Scientist: A leucine sits at the centre of the site, on a helix that also carries a histidine, tyrosines and charged side chains. The target is a HAD domain-containing protein from Gracilimonas, and the design is a 77-residue minibinder.

The target sequence is: MELHDRNSENNSNRKLTVFVDIDGVLNTEDHLRRQKKQTGRTTSRDWCPIAMAHLKLVVEYYNGQIVVTSTWRYDHSLRQLKALFEENGVPGDFVVDVTPSLIYESSGKVNRGDEIRQWIAEHLYSEEIPRYVILDDIDEGLSQFGERFIQCDPQVGFADKAKVKKIAALI

The starting binder is: MKLTESELKEIAFRIKEDPKGSAKELKKIIEEYEKEGENVFLLYFDILNAYLEEFSDPDDGEDPRTFSRKLYEVIKE

Co-folded model of the target and the binder:
């Protein structure tokens, strides 16, 4: 029989992997402007609370995990990223990994899509149909993932309700 | 069944004030959603957004992260 048994079991048995960029998704241009207007200062470590609330709800409801794709992973260890997410209202335990950096592999075109594909191959190889979405504002080889690529407007990022609804319709 | 904006705001307010007490009442709504084949995630999402629009003004409102924790307590019930 096919996968019909999934309907009798809770979807929470399959983890949803959320590949997430930070800048333009969680750390949005509108939020930075609001910080400056309200306080006279900006800090890149205080991300959009609405985007973080949306992310938290998605991960909690769909039994999810977060894999960071951002260039922030070059300057921050996984432990430091977990702490940043915790400071921004998303439990750090949801952040399980970062995508590999393939910039050292070859002189060919290596993009974020290639890094995500490698992570999927290394960690989701046992799943016939891997369950994931990709949150990013820039298409760096991400169109290959079709509807799973949830492209955000960098002004609003994941605070955009339509992007959350798109995930709900997909999964 | 689709809840009105006013109903969603009332639910969000009750969760804000008493997350534990709200869980029982919300459970009946969730059961009706499930019976009708409605998407329960979207119910929680609509409640979250009603809270954000009514009570969590970035200029002088409550931090959305506080409500997100309260909503999670209800979901876990």
């Amino acid at each position: 029989m096919e996968l019909h048994d999934r309907n009798s079991e809770n979807n929470s048995n399959r983890k949803l992997t959320v590949f997430v960029d930070i800048d333009g998704v969680l750390n949005t241009e509108d939020h930075l402007r609001r910080q400056k207007k309200q306080t006279g200062r900006t800090t890149s470590r205080d991300w959009c609370p609405i985007a973080m609330a949306h992310l938290k709800l998605v991960v909690e409801y769909y039994n999810g995990q977060i894999v960071v794709t951002s260039t922030w992973r070059y300057d921050h260890s996984l432990r430091q990223l977990k702490a940043l997410f915790e400071e921004n209202g998303v439990p750090g335990d949801f952040v399980v990994d970062v995508t590999p950096s393939l910039i050292y592999e070859s002189s060919g075109k290596v993009n974020r899509g290639d890094e995500i594909r490698q992570w999927i191959a290394e960690h989701l190889y046992s799943e016939e149909i891997p369950r994931y979405v990709i949150l990013d504002d820039i298409d760096e080889g991400l169109s290959q993932f079709g509807e799973r690529f949830i492209q955000c407007d960098p002004q609003v990022g994941f605070a955009d309700k339509a992007k959350v609804k798109k995930i709900a319709a997909l999964i | 069944m689709k809840l009105t904006e006013s109903e969603l705001k009332e639910i969000a307010f009750r969760i804000k004030e008493d997350p534990k007490g709200s869980a029982k009442e919300l459970k009946k709504i969730i059961e009706e959603y499930e019976k009708e084949g409605e998407n329960v995630f979207l119910l929680y999402f609509d409640i979250l957004n009603a809270y954000l629009e009514e009570f969590s003004d970035p200029d002088d409102g409550e931090d959305p992260r506080t409500f997100s924790r309260k909503l999670y307590e209800v979901i876990k019930e």

How do they meet?

Colleague: Every structure and binding outcome here is a model's prediction, not a measurement. That leucine is the target's Leu57. The binder's third helix lies across it, touching it with Phe41, Tyr44, Phe45 and Leu48, while the fourth helix reaches the target's Pro49, Glu60 and the stretch from Glu87 to Gly89. Each mutant is compared with the parent sequence, meaning the best design so far.

Scientist: What does L48D do, in the binder's third helix?

Colleague: Predicted affinity falls sharply, so Leu48 stays. The leucine rests against the target's Ala53 and Leu57, whereas aspartate finds no lasting partner. Hydrogen bonds from the binder's Asn49 to the target's His54, and from the binder's Arg65 to the target's Glu87 backbone, also disappear. A short, charged side chain probably suits this nonpolar patch poorly.

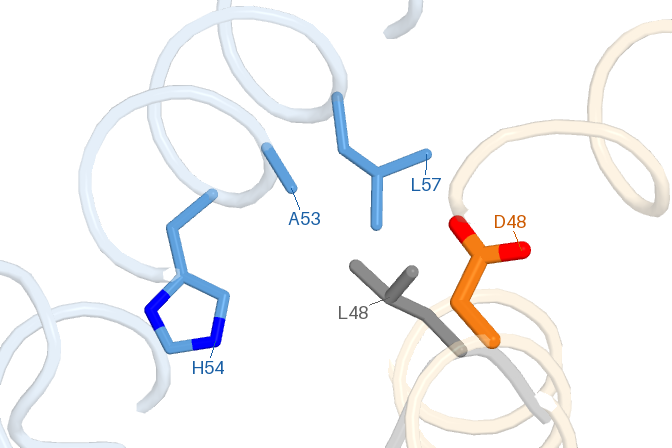
L48D, with the old side chain in gray, the new one in orange and the target's Ala53, His54 and Leu57 in blue. In every panel, a dashed line is a polar contact in that particular model; the description keeps to bonds found in a majority of the models.

Scientist: And Y72S, in the fourth helix?

Colleague: This mutant ranks better and becomes the parent sequence. Tyrosine leans on the target's Glu60, while serine hydrogen-bonds to both Glu60 and Lys56. The likely reason is that a hydroxyl held close to the backbone is better placed for these charged neighbours than one at the tip of a ring.

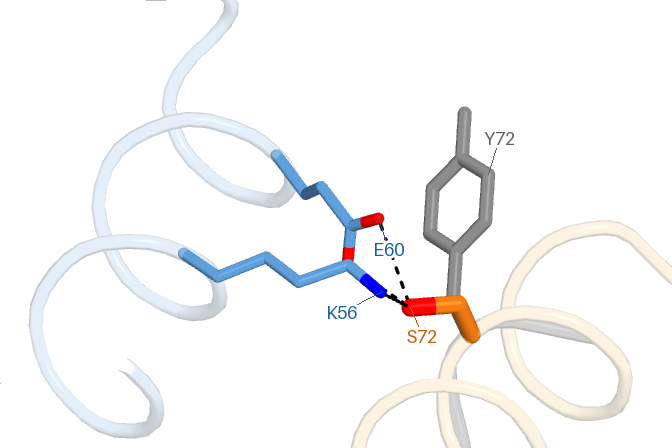
Y72S beside the target's Lys56 and Glu60.

Scientist: How does I75L fare, further along that helix?

Colleague: Computed binding is about level, and the replacement is not kept. Isoleucine only grazes the target's Leu57 and Glu60, and leucine does the same while also brushing Tyr61. The binder's Asn49 loses its hydrogen bond to the target's His54, at no evident cost.

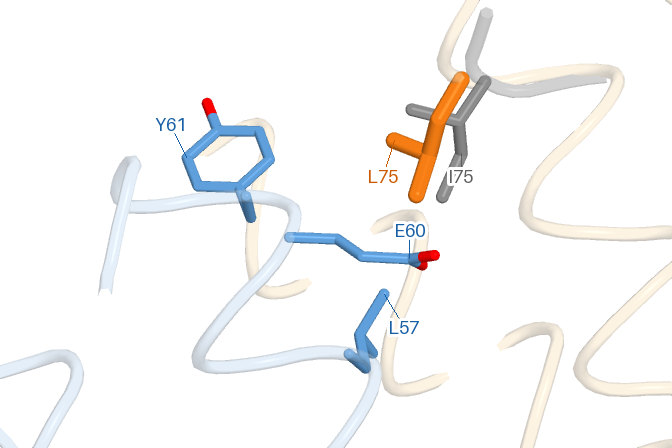
I75L with the target's Leu57, Glu60 and Tyr61.

Scientist: What about F41N, in the third helix?

Colleague: Predicted binding is far weaker, and the parent sequence stands. Phe41 nestles among the target's Leu57, Val58, Tyr61, Tyr62, Val164 and Ala168. With asparagine, the binder cannot be placed reliably, so there are no new contacts to interpret. Presumably a small polar amide cannot fill the hydrophobic space that the ring occupies.

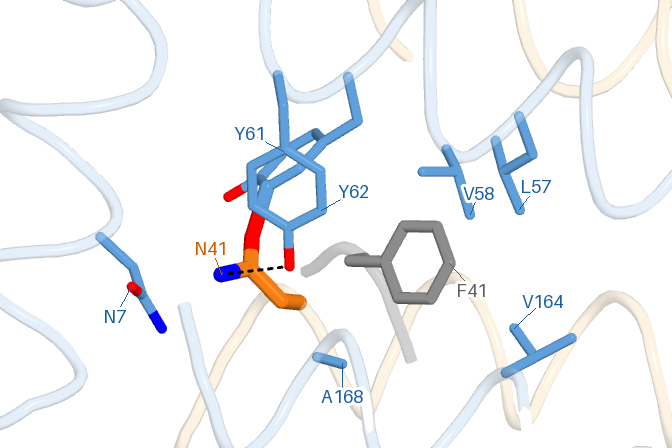
F41N with target residues including Leu57, Val58, Tyr61, Tyr62, Val164 and Ala168.

Scientist: What happens with N49D, on the same helix?

Colleague: It is predicted to be tolerated, without a gain, so Asn49 remains. Asparagine hydrogen-bonds to the target's His54 and lies against Lys161; aspartate gives up that bond and adds a salt bridge to the lysine. Elsewhere, the binder's Arg65 trades its bond to the target's Glu87 backbone for contact with Pro49, and the binder's Ser68 meets the target's Ala53. These gains and losses may simply cancel.

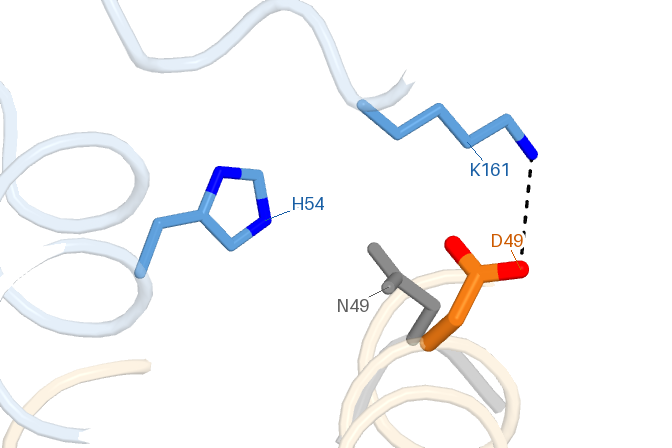
N49D next to the target's His54 and Lys161.

Scientist: And N49S, at the same position?

Colleague: Predicted affinity hardly moves, and the parent sequence is unchanged. Serine lacks the bond to the target's His54 and only skims Lys161. Since asparagine, aspartate and serine fare alike, that hydrogen bond seems to contribute little.

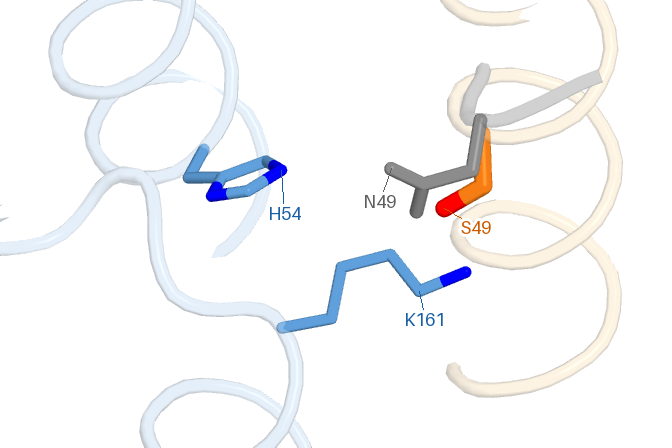
N49S with the target's His54 and Lys161.

Scientist: What comes of R65Y, in the fourth helix?

Colleague: Computed binding goes up, and Tyr65 joins Ser72 in the parent sequence. Arginine hydrogen-bonds to the target's Glu87 backbone and touches Gly89. Tyrosine bonds to the backbone of Asn88 instead, and settles against Pro49, Met52, Asn88 and Gly89. This part of the target offers both nonpolar surface and backbone polar groups, which plausibly suits a ring tipped with a hydroxyl.

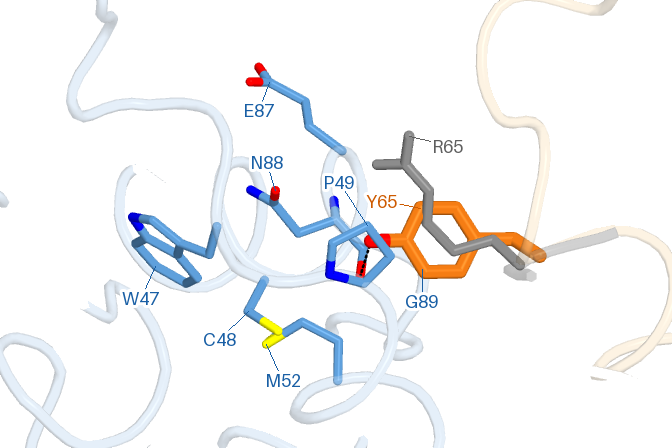
R65Y among the target's Trp47, Cys48, Pro49, Met52, Glu87, Asn88 and Gly89.

Scientist: How about L26M, in the second helix?

Colleague: The mutant ranks about the same and is set aside. Neither leucine nor methionine keeps up any contact with the target, and the position stays hydrophobic.

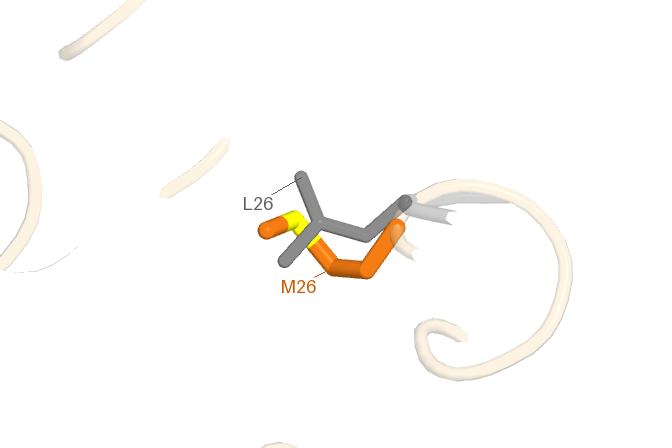
L26M, with no target residue near enough to draw.

Scientist: Back in the fourth helix, what does S72W do?

Colleague: It is predicted to be severely damaging, so Ser72 is retained. Tryptophan lies against the target's Glu60, much as the original tyrosine does, and forfeits serine's hydrogen bonds to Lys56 and Glu60. Both aromatic residues trail serine, which suggests that this charged spot prefers a small polar partner to a bulky ring.

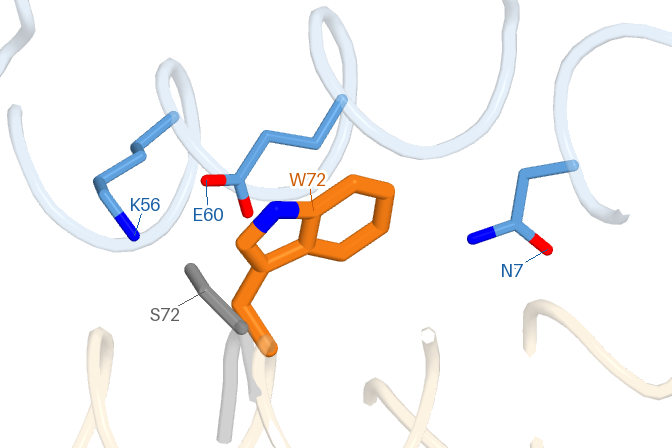
S72W with target residues including Lys56 and Glu60.

Scientist: And S56A, in the binder's loop after the third helix?

Colleague: Predicted binding is essentially unchanged, and alanine is not adopted. Neither side chain engages the target steadily. A hydrogen bond that the parent sequence makes from its Ser68 to the target's Lys56 is lost, apparently without penalty.

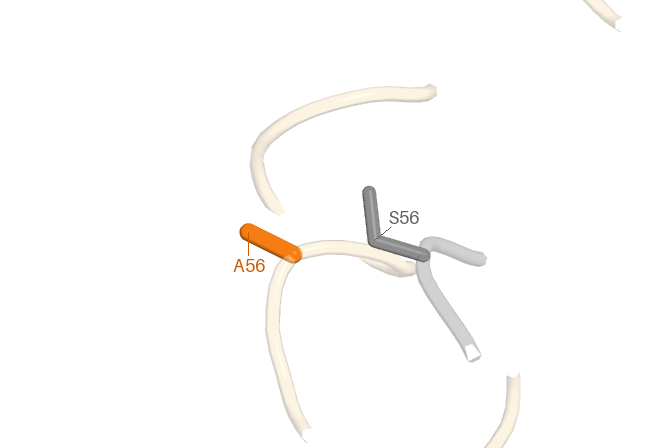
S56A, with no target residue close enough to show.

Scientist: What about E77H, at the binder's C-terminus?

Colleague: Computed binding holds steady, so Glu77 stays. Glutamate and histidine both lack a persistent contact with the target, which may be why removing the negative charge matters so little.

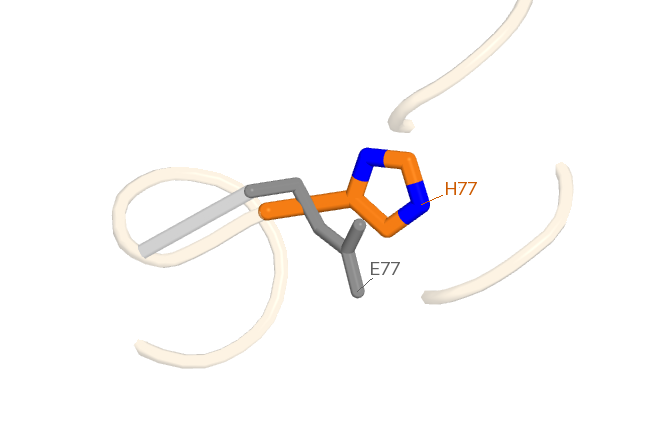
E77H, with no target residue within drawing range.

Scientist: How does F45E turn out, in the third helix?

Colleague: Computed binding goes down steeply, and the mutant is dropped. Phe45 spans the target's His54, Leu57, Lys161, Val164 and Lys165. Glutamate still reaches Leu57, Val164 and Lys165, but loses His54 and Lys161. Both it and the binder's Asp46 form new salt bridges with the target's Lys165. Those apparently cannot make up for losing the ring and putting a charge beside nonpolar side chains.

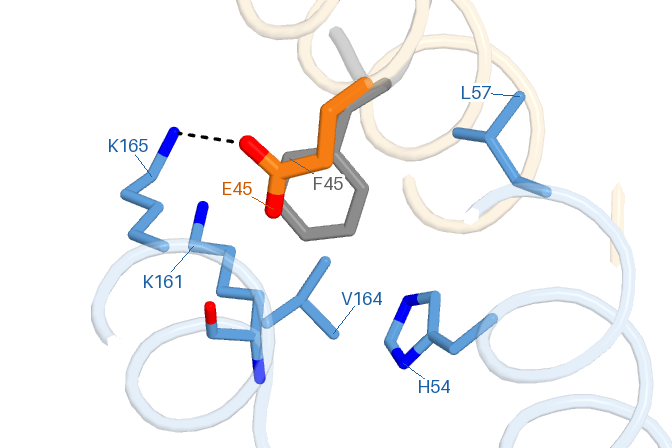
F45E with the target's His54, Leu57, Lys161, Val164 and Lys165.

Scientist: What does R69D do, in the fourth helix?

Colleague: The charge reversal is predicted to be neutral and is not carried forward. Arginine makes only glancing contact with the target's Lys56, while aspartate forms a salt bridge with it. The binder's Ser68 loses its hydrogen bond to that lysine, so one polar interaction may just be replacing another.

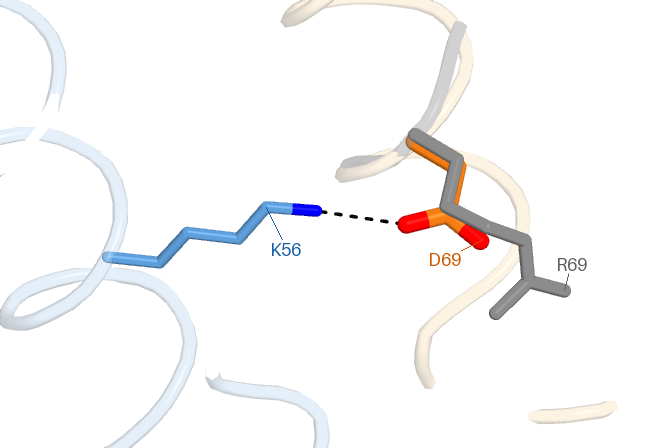
R69D beside the target's Lys56.

Scientist: And P64I, early in that helix?

Colleague: Predicted affinity rises, making this mutant the parent sequence. Proline and isoleucine both sit against the target's Pro49, so the local contact does not explain the gain. In the preceding loop, however, the binder's Asp59 gains a hydrogen bond to the target's His31 and close contact with His31 and Arg34. Replacing the rigid proline may let that loop settle differently.

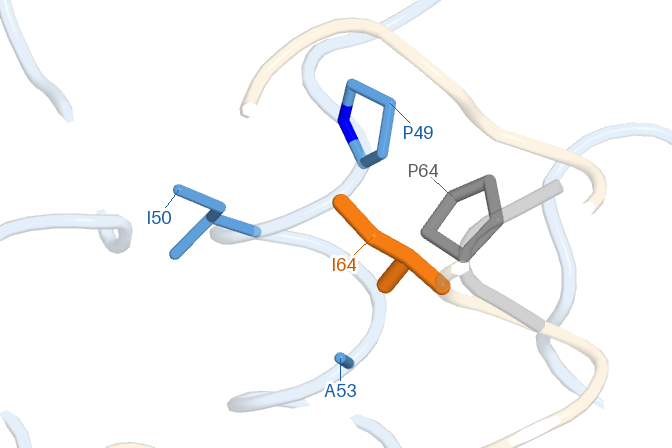
P64I with the target's Pro49, Ile50 and Ala53.

Scientist: What happens with L42V, in the third helix?

Colleague: It ranks level with the parent sequence, which keeps Leu42. Leucine touches the target's Ala168, and the shorter valine makes no stable contact, so that interaction looks dispensable.

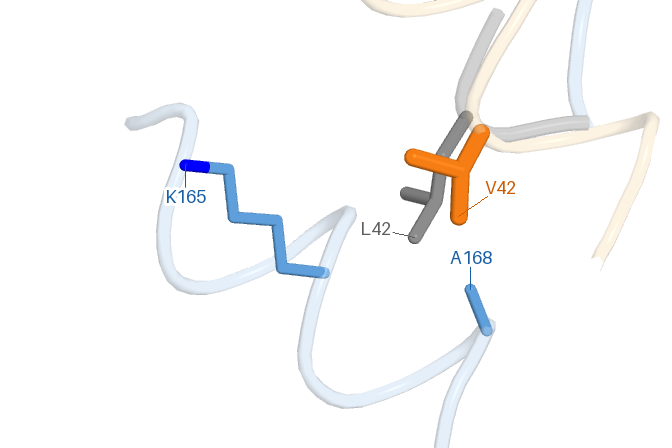
L42V near the target's Lys165 and Ala168.

Scientist: Which design is best overall?

Colleague: The one carrying Y72S, R65Y and P64I. Its predicted binding is far stronger than that of the starting binder, and its interface is modelled with confidence.

Its sequence is: MKLTESELKEIAFRIKEDPKGSAKELKKIIEEYEKEGENVFLLYFDILNAYLEEFSDPDDGEDIYTFSRKLSEVIKE

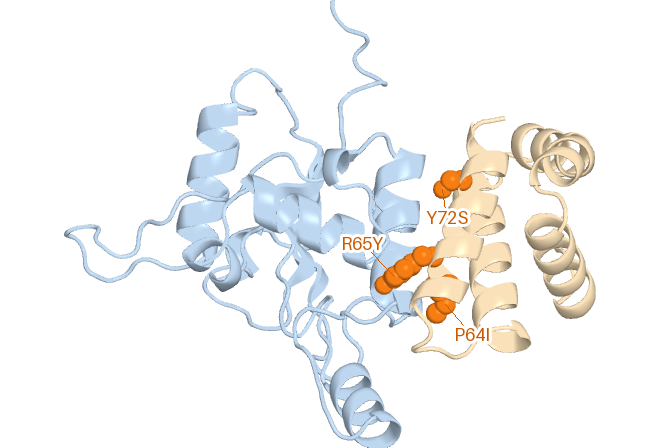
The whole final complex, with the target in pale blue, the binder in pale orange and the side chains changed by P64I, R65Y and Y72S as orange spheres.

Scientist: So what does this target want from a binder?

Colleague: The predictions favor large hydrophobic side chains on the binder's third helix, with Phe41, Phe45 and Leu48 covering the surface around the target's Leu57 and Val164. On the fourth helix they favor tyrosine at 65, against the target's Pro49, Met52 and Asn88, and a small hydrogen-bonding serine at 72, facing the target's Lys56 and Glu60. They also prefer isoleucine to proline at 64, possibly through its effect on the neighbouring loop.

Binder positions 26, 42, 49, 56, 69, 75 and 77 accept the replacements tried with little predicted effect, even where a salt bridge is gained. What the predictions argue against is a bulky aromatic residue at 72, or a polar or charged side chain in place of the hydrophobic ones at 41, 45 and 48.